Student: The target is an N-acetyltransferase domain-containing protein from Burkholderiales, possibly just one domain of it: MWPFRKKLDLNKIEIHLHFWGGESDPTYTVKLSVDKLEVLECLGFIQGSDFRLSNIVTVPAFRQKGFGTTVIGTLIGAARARQCTTFTLEDVSPRNTGAISIYQRFGAVALPPNASNGHSDYQIRL

The starting binder is a nanobody, numbered sequentially along its chain: QVQLVETGGGLVQPGGSLRLSCTASGFRHPLIHITWYRQAPGKQRELVAVIFATWHERNYTDSVRGRFTISRDNTKNMVYLQMNSLKPEDTAVYYCNVLVNFSWGQGTQVTVSS

Folding the sequences together gives this model.
């Protein structure tokens, strides 16, 4: 810790989106930093015209501050820039009502649940 | 907090094989996705392979595709990286990581040399 404590500036947001693993169906990673502190990561991939978000994790102290919404908005923009026709949020537990509320505000619709775990993908037509 | 430990590195001749292991502990939720990275001296850390928990889909960076295979044993909470046909350019410290772990472990050194 520096001799002076510095309050984090929650408006200093940096998002780094990186595509890798070939051109056809690349994998992507996202890192969101607040005032140079990494607080959120995503992992996903593109399959054909479907931009898929496989996992999104926020450091607990930084949850419920709009960072997830910000990253999802950025990813939808990236999906449109790559001419994807759908954006899919994978494997959403029905108990994750907060995430579902966010996804539905972006216009996502639940697909039929996976029989093995009861979770649903949520999909947005772009 | 998730803890990941990498093992299985060593010195091997070109064309040889090694199997790296990633032991994962401290998961409070169902399976998460695991990624292997590597860092050669003087280079940035680069993505090597990923295994996705929900679809068991795997992907690789182009330089290792066809030579490396990532796999998972959920009963042991372990992920492996089978490295075949090793080349000198594969020399690096190899790390496994998950999204919830915002820090890096010690890694495991792989050295491919005549």
């Amino acid at each position: 810790m520096w001799p002076f404590r510095k309050k984090l500036d929650l408006n200093k947001i940096e998002i780094h989106l990186h595509f890798w693993g070939g051109e056809s169906d690349p994998t992507y990673t996202v890192k969101l930093s607040v005032d140079k502190l990494e607080v959120l990561e995503c992992l996903g991939f593109i399959q054909g015209s479907d931009f898929r978000l496989s996992n999104i994790v926020t450091v607990p102290a930084f949850r419920q501050k709009g960072f997830g919404t910000t990253v999802i908005g950025t990813l939808i923009g990236a999906a449109r820039a790559r001419q994807c026709t759908t954006f899919t949020l994978e494997d959403v537990s029905p108990r994750n009502t907060g995430a579902i509320s966010i996804y539905q505000r972006f216009g996502a619709v639940a697909l039929p649940p996976n029989a093995s775990n009861g979770h649903s993908d949520y999909q947005i037509r772009l | 907090q998730v803890q990941l430990v990498e093992t299985g590195g060593g010195l091997v001749q070109p064309g040889g094989s090694l199997r790296l292991s990633c032991t994962a502990s401290g998961f409070r939720h169902p399976l998460i996705h695991i990624t292997w990275y590597r860092q050669a001296p003087g280079k940035q850390r680069e993505l090597v392979a990923v295994i996705f928990a929900t679809w068991h889909e795997r992907n690789y960076t182009d330089s290792v595709r066809g030579r490396f295979t990532i796999s998972r044993d959920n009963t042991k909470n372990m992920v492996y990286l089978q490295m075949n046909s090793l080349k000198p350019e594969d020399t690096a410290v190899y790390y496994c990581n998950v999204l919830v772990n915002f820090s890096w472990g010690q890694g495991t050194q792989v050295t491919v040399s005549s």

How does it sit?

Tutor: It lies across the target's strands. CDR3 covers target residues Glu38 to Leu43 and Val57, while CDR1 meets Leu43 and Asn55. CDR2 rests on the target's Leu43 to Phe45, joins the framework against Trp20, and makes hydrogen bonds around Gly21. All structures and binding effects here come from computation, with nothing measured.

Student: His33, in the binder's CDR1, rests against target Leu43 and Asn55. What does H33N do?

Tutor: Computed binding goes down from the starting level, and the variant has no reliable pose. Asparagine is polar too, but may be a poor substitute for the ring's flat surface.

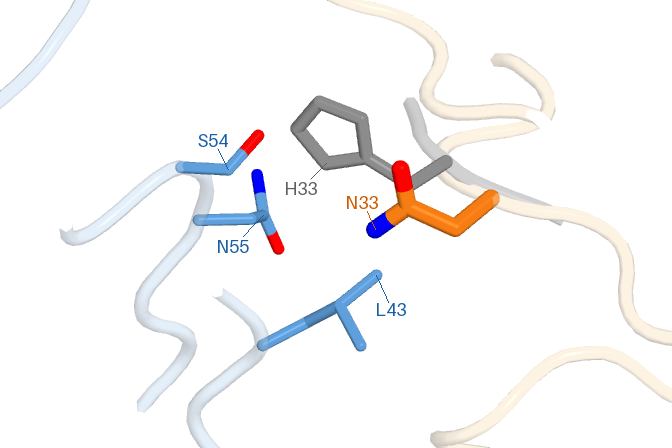
H33N near target Leu43, Ser54 and Asn55, with the old side chain gray, the new one orange and target residues blue. In every panel, a dashed line is a polar contact in that particular model; the discussion ignores those that don't recur across predictions.

Student: And H33L, putting a hydrophobic side chain beside those same residues?

Tutor: This is also expected to be a weaker binder, again with an uncertain placement. The site may suit histidine's combination of shape and polarity, so His33 stays.

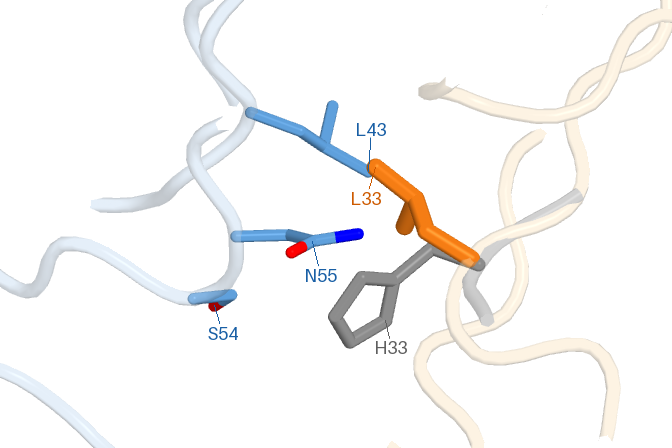
H33L laid onto the earlier pose, near target Leu43, Ser54 and Asn55.

Student: In CDR3, Val100 touches only target Val57. How about V100I?

Tutor: Computed binding is about the same. Isoleucine still reaches only Val57, so its extra carbon apparently adds little, and binder Val50 loses touch with target Leu43. The starting design remains the best design so far.

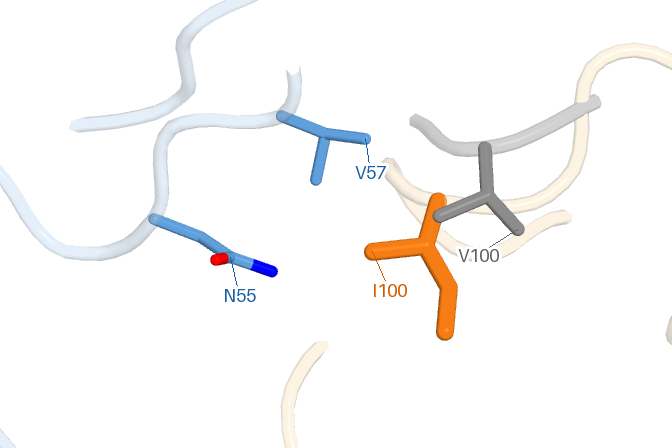
V100I beside target Asn55 and Val57.

Student: Binder Phe52 lies on target Leu43, Gly44, Phe45 and Ser54, and binder Leu99 on target Glu41, Cys42, Leu43, Asn55 and Val57. What about F52W/L99Y?

Tutor: The pair is expected to make a weaker binder, and no convincing pose emerges. Larger side chains may crowd these sites, but neither edit can be blamed individually.

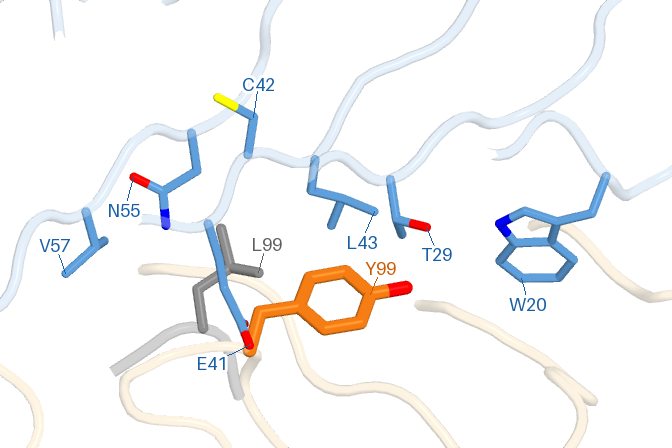
L99Y laid onto the earlier pose, near target Trp20, Glu41, Leu43 and Val57.

Student: What if V100L replaces the valine that touches target Val57?

Tutor: Computed binding goes up sharply, making this the best design so far. Leu100 reaches target Glu38, Val39, Leu40, Glu41, Val57 and Thr58, and its backbone forms a hydrogen bond with Glu41. Valine and isoleucine both branch right beside the backbone, so removing that branch may let the loop settle against the strand.

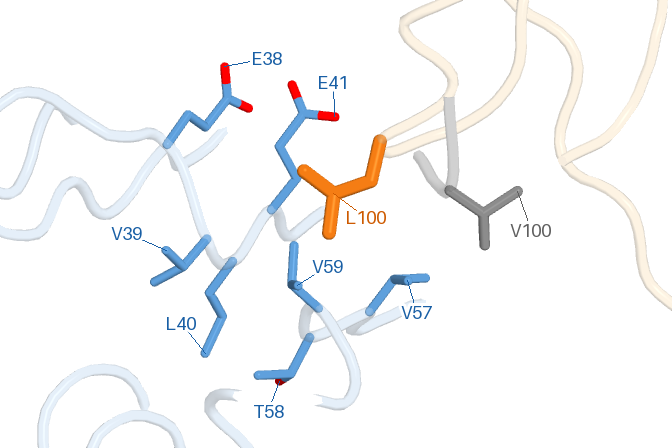
V100L among target Glu38 to Glu41 and Val57 to Val59.

Student: With Leu100 carried forward, Phe52 in CDR2 touches target Thr27 as well as Leu43 to Phe45 and Ser54. What does F52Y do?

Tutor: It is expected to be a much weaker binder, with no dependable pose. Only a hydroxyl is added, which suggests the ring's tip has little room or no polar partner.

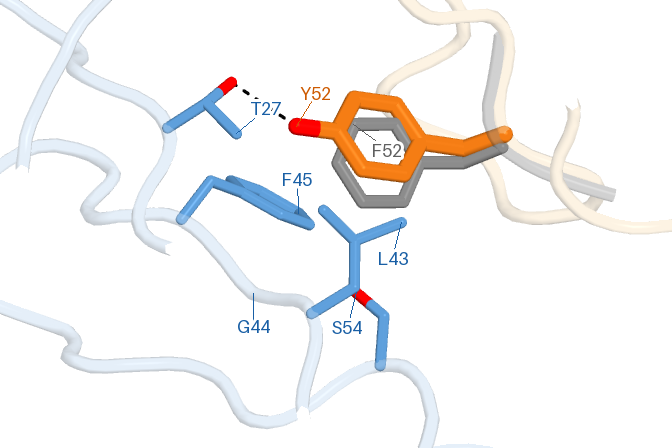
F52Y near target Thr27, Leu43, Gly44, Phe45 and Ser54.

Student: Binder Leu99 spans target Glu41 to Leu43, Asn55 and Val57. And with L99V?

Tutor: Computed binding hardly moves. Valine gives up target Cys42 but keeps the rest, while binder Leu100 gains target Val59. A smaller hydrophobic group seems sufficient, though the best design so far retains leucine.

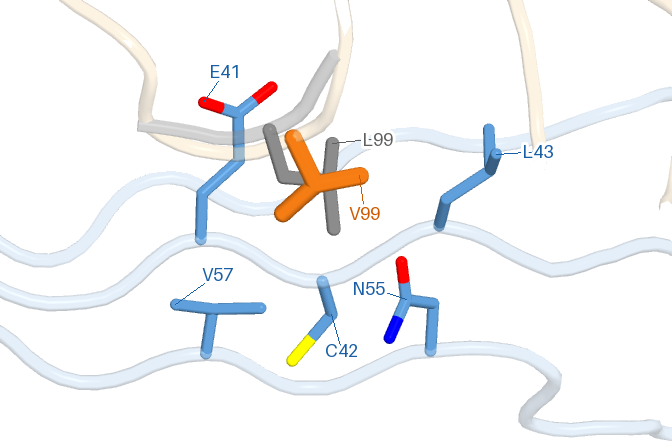
L99V beside target Glu41, Cys42, Leu43, Asn55 and Val57.

Student: L31S/F52N changes Leu31 in CDR1, which has no lasting target contact, and the ring lying on target Leu43 to Phe45. What happens?

Tutor: Computed binding goes down steeply. Ser31 makes no lasting contact either, and Asn52 only grazes target Glu90. Binder Glu57 ends up near that like charge, and binder Asn59 and Arg65 lose their hydrogen bonds to target Gly21. Losing the ring is the likely cause, though the edits come together.

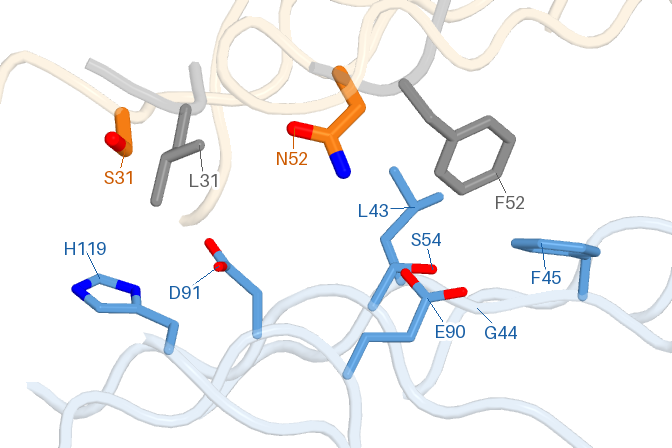
L31S/F52N, with target Leu43, Phe45, Ser54 and Glu90.

Student: L31G/T54R pairs that same leucine with Thr54 in CDR2, which by now just brushes target Glu90 and Asp91. How does it fare?

Tutor: It is expected to be a stronger binder and becomes the best design so far. Arg54 forms a salt bridge with target Asp121, despite approaching the positive target Arg52. Gly31 has no steady contact. The salt bridge is a plausible explanation, but glycine could also help by altering its loop.

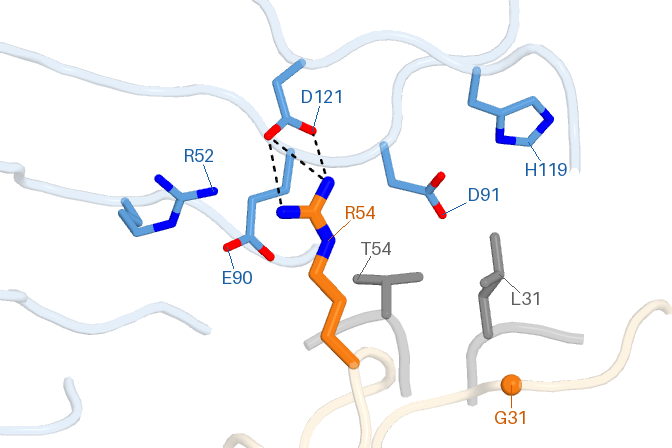
L31G/T54R, with target Arg52, Glu90, Asp91 and Asp121.

Student: On that new design, what about L99R, where leucine covers target Glu41 to Leu43, Asn55 and Val57?

Tutor: Computed binding goes down a long way. Arginine makes a salt bridge with target Glu41 but abandons all the other partners. The charge pair probably cannot repay the lost hydrophobic packing.

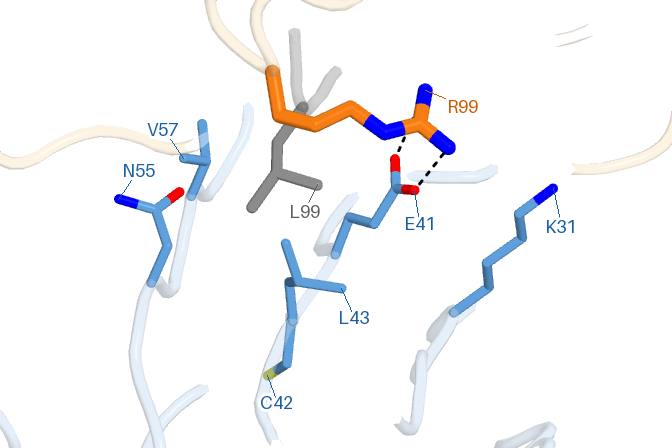
L99R near target Glu41, Leu43, Asn55 and Val57.

Student: Asn59 in CDR2 hydrogen-bonds to target Thr27 and the backbones of Gly21 and Asp25. What does N59G do?

Tutor: The result is expected to be a far weaker binder. Glycine merely skims target Trp20 and Thr27, and binder Arg65 also loses its bond to target Gly21. The amide seems to fasten this edge of the interface.

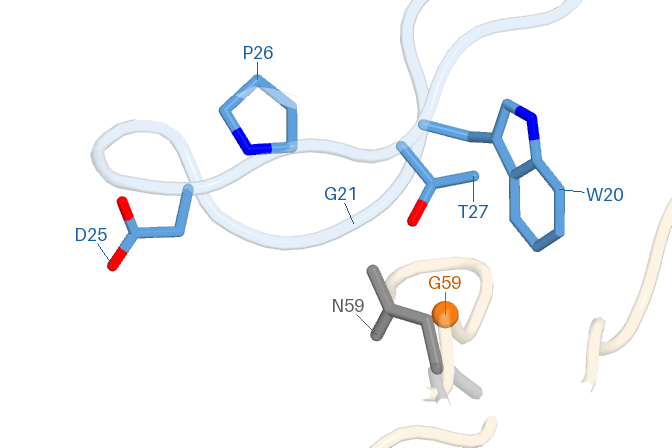
N59G near target Trp20, Gly21, Asp25 and Thr27.

Student: Val50 in CDR2 touches target Trp20 and Leu43, while binder Leu100 lies along target Glu38 to Glu41, Val57 and Thr58. How about V50H/L100M?

Tutor: Computed binding goes down heavily. His50 keeps valine's partners, and Met100 loses only target Thr58. Elsewhere, binder Trp55 gains target Arg52 and Glu90, but binder His33 leaves target Leu43, and both hydrogen bonds to target Gly21 disappear. A bulkier, polar residue at 50 may shift the interface, though methionine could contribute.

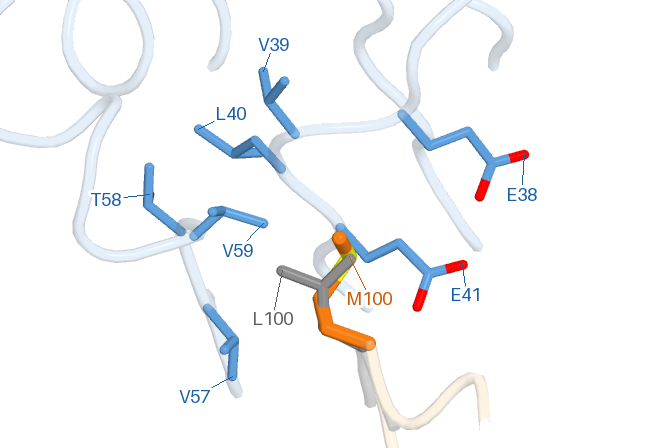
L100M beside target Glu38 to Glu41 and Val57 to Val59.

Student: What about L100F alone, against that same stretch around target Glu41 and Val57?

Tutor: A weaker binder is expected. Phenylalanine keeps all of leucine's contacts, including the backbone hydrogen bond, and adds target Val59, while binder Val50 loses target Leu43. The ring's bulk may disturb the fit, but the contacts offer no clear explanation.

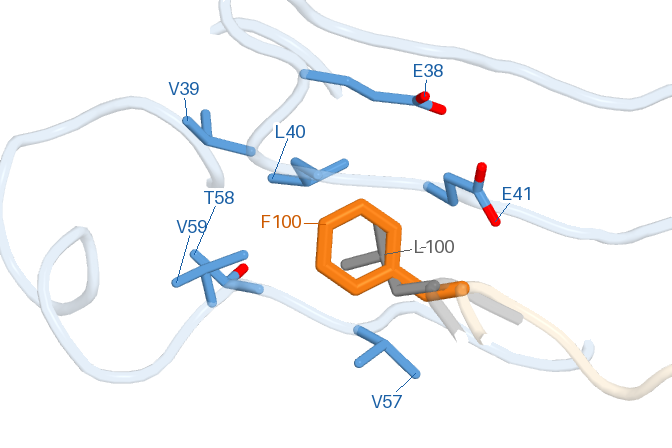
L100F beside target Glu38 to Glu41 and Val57 to Val59.

Student: And L100G, removing the side chain from that stretch altogether?

Tutor: Computed binding is essentially unchanged. The packing there vanishes, and binder Asn59 packs less on target Thr27, yet the backbone hydrogen bond to target Glu41 survives. This suggests that leucine's advantage over valine lies mainly in backbone placement. Leu100 stays in the best design so far.

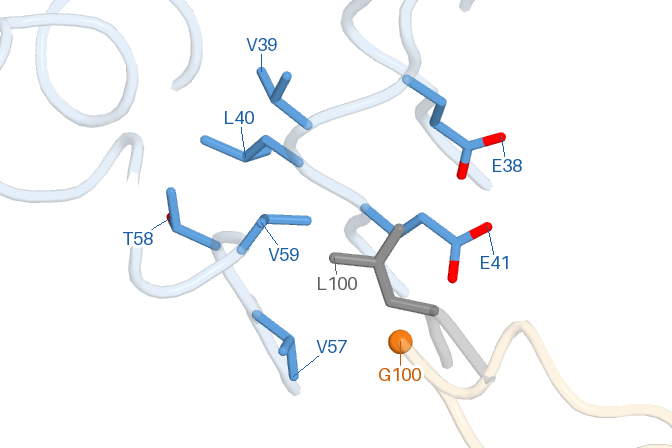
L100G beside target Glu38 to Glu41 and Val57 to Val59.

Student: Binder His33 now touches target Leu43, Ser54 and Asn55, and Glu57 in CDR2 rests on target Phe45. What does H33R/E57W give?

Tutor: It is expected to be a much weaker binder. Arg33 retains target Leu43 and Asn55 and hydrogen-bonds to Ser54, while Trp57 meets target Asp25, Phe45 and Gln47. These contacts don't explain the drop, and either large side chain could be responsible.

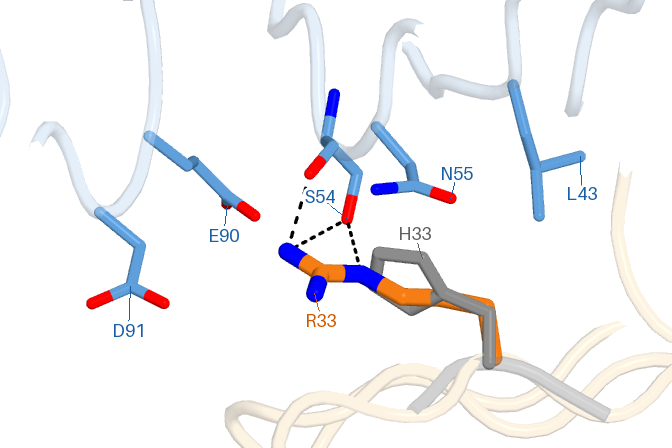
H33R near target Leu43, Ser54, Asn55, Glu90 and Asp91.

Student: What about E57K, changing just the glutamate on target Phe45?

Tutor: Computed binding goes up, and the edit is kept. Lysine still touches only Phe45, so no new contact accounts for it. Reversing the charge may suit a surface bearing acidic residues such as target Asp25 and Glu90.

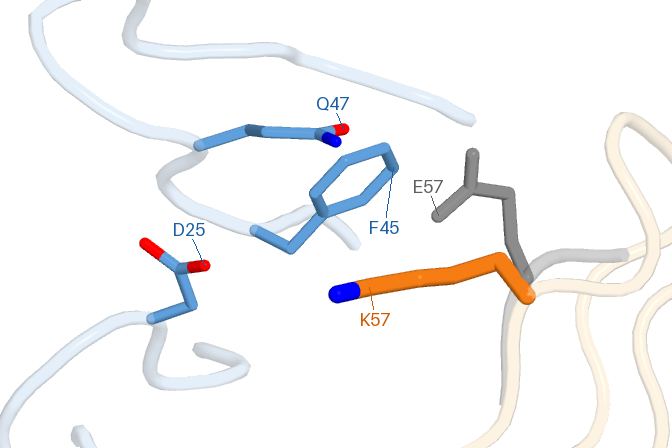
E57K near target Asp25, Phe45 and Gln47.

Student: Which design is best overall?

Tutor: The one carrying L31G/T54R/E57K/V100L. It has a confidently modelled interface and is expected to be a far stronger binder than the starting design. Its sequence is: QVQLVETGGGLVQPGGSLRLSCTASGFRHPGIHITWYRQAPGKQRELVAVIFARWHKRNYTDSVRGRFTISRDNTKNMVYLQMNSLKPEDTAVYYCNVLLNFSWGQGTQVTVSS

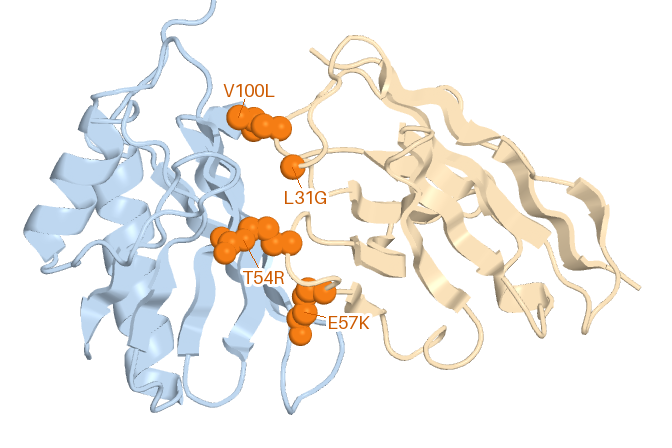
The final complex, with the target pale blue, the binder pale orange and side chains differing from the start as orange spheres.

Student: So what does this target want from a binder?

Tutor: The predictions favor a closely fitted cover over target Leu43 and its neighbors: binder His33, Phe52, a modest hydrophobic residue such as leucine or valine at 99, and probably Val50. They favor binder Asn59 for its hydrogen bonds to target Gly21, Asp25 and Thr27, with binder Arg65 alongside. At binder position 100, leucine or glycine allows the backbone bond to target Glu41 without excess bulk. Positive charge in CDR2 also appears welcome, through Lys57 and possibly Arg54 near target Asp121.

They disfavor asparagine or leucine at binder position 33, tyrosine at 52, glycine at 59, arginine at 99, and branching beside the backbone or a phenyl ring at 100. An added contact or salt bridge does not by itself raise computed binding.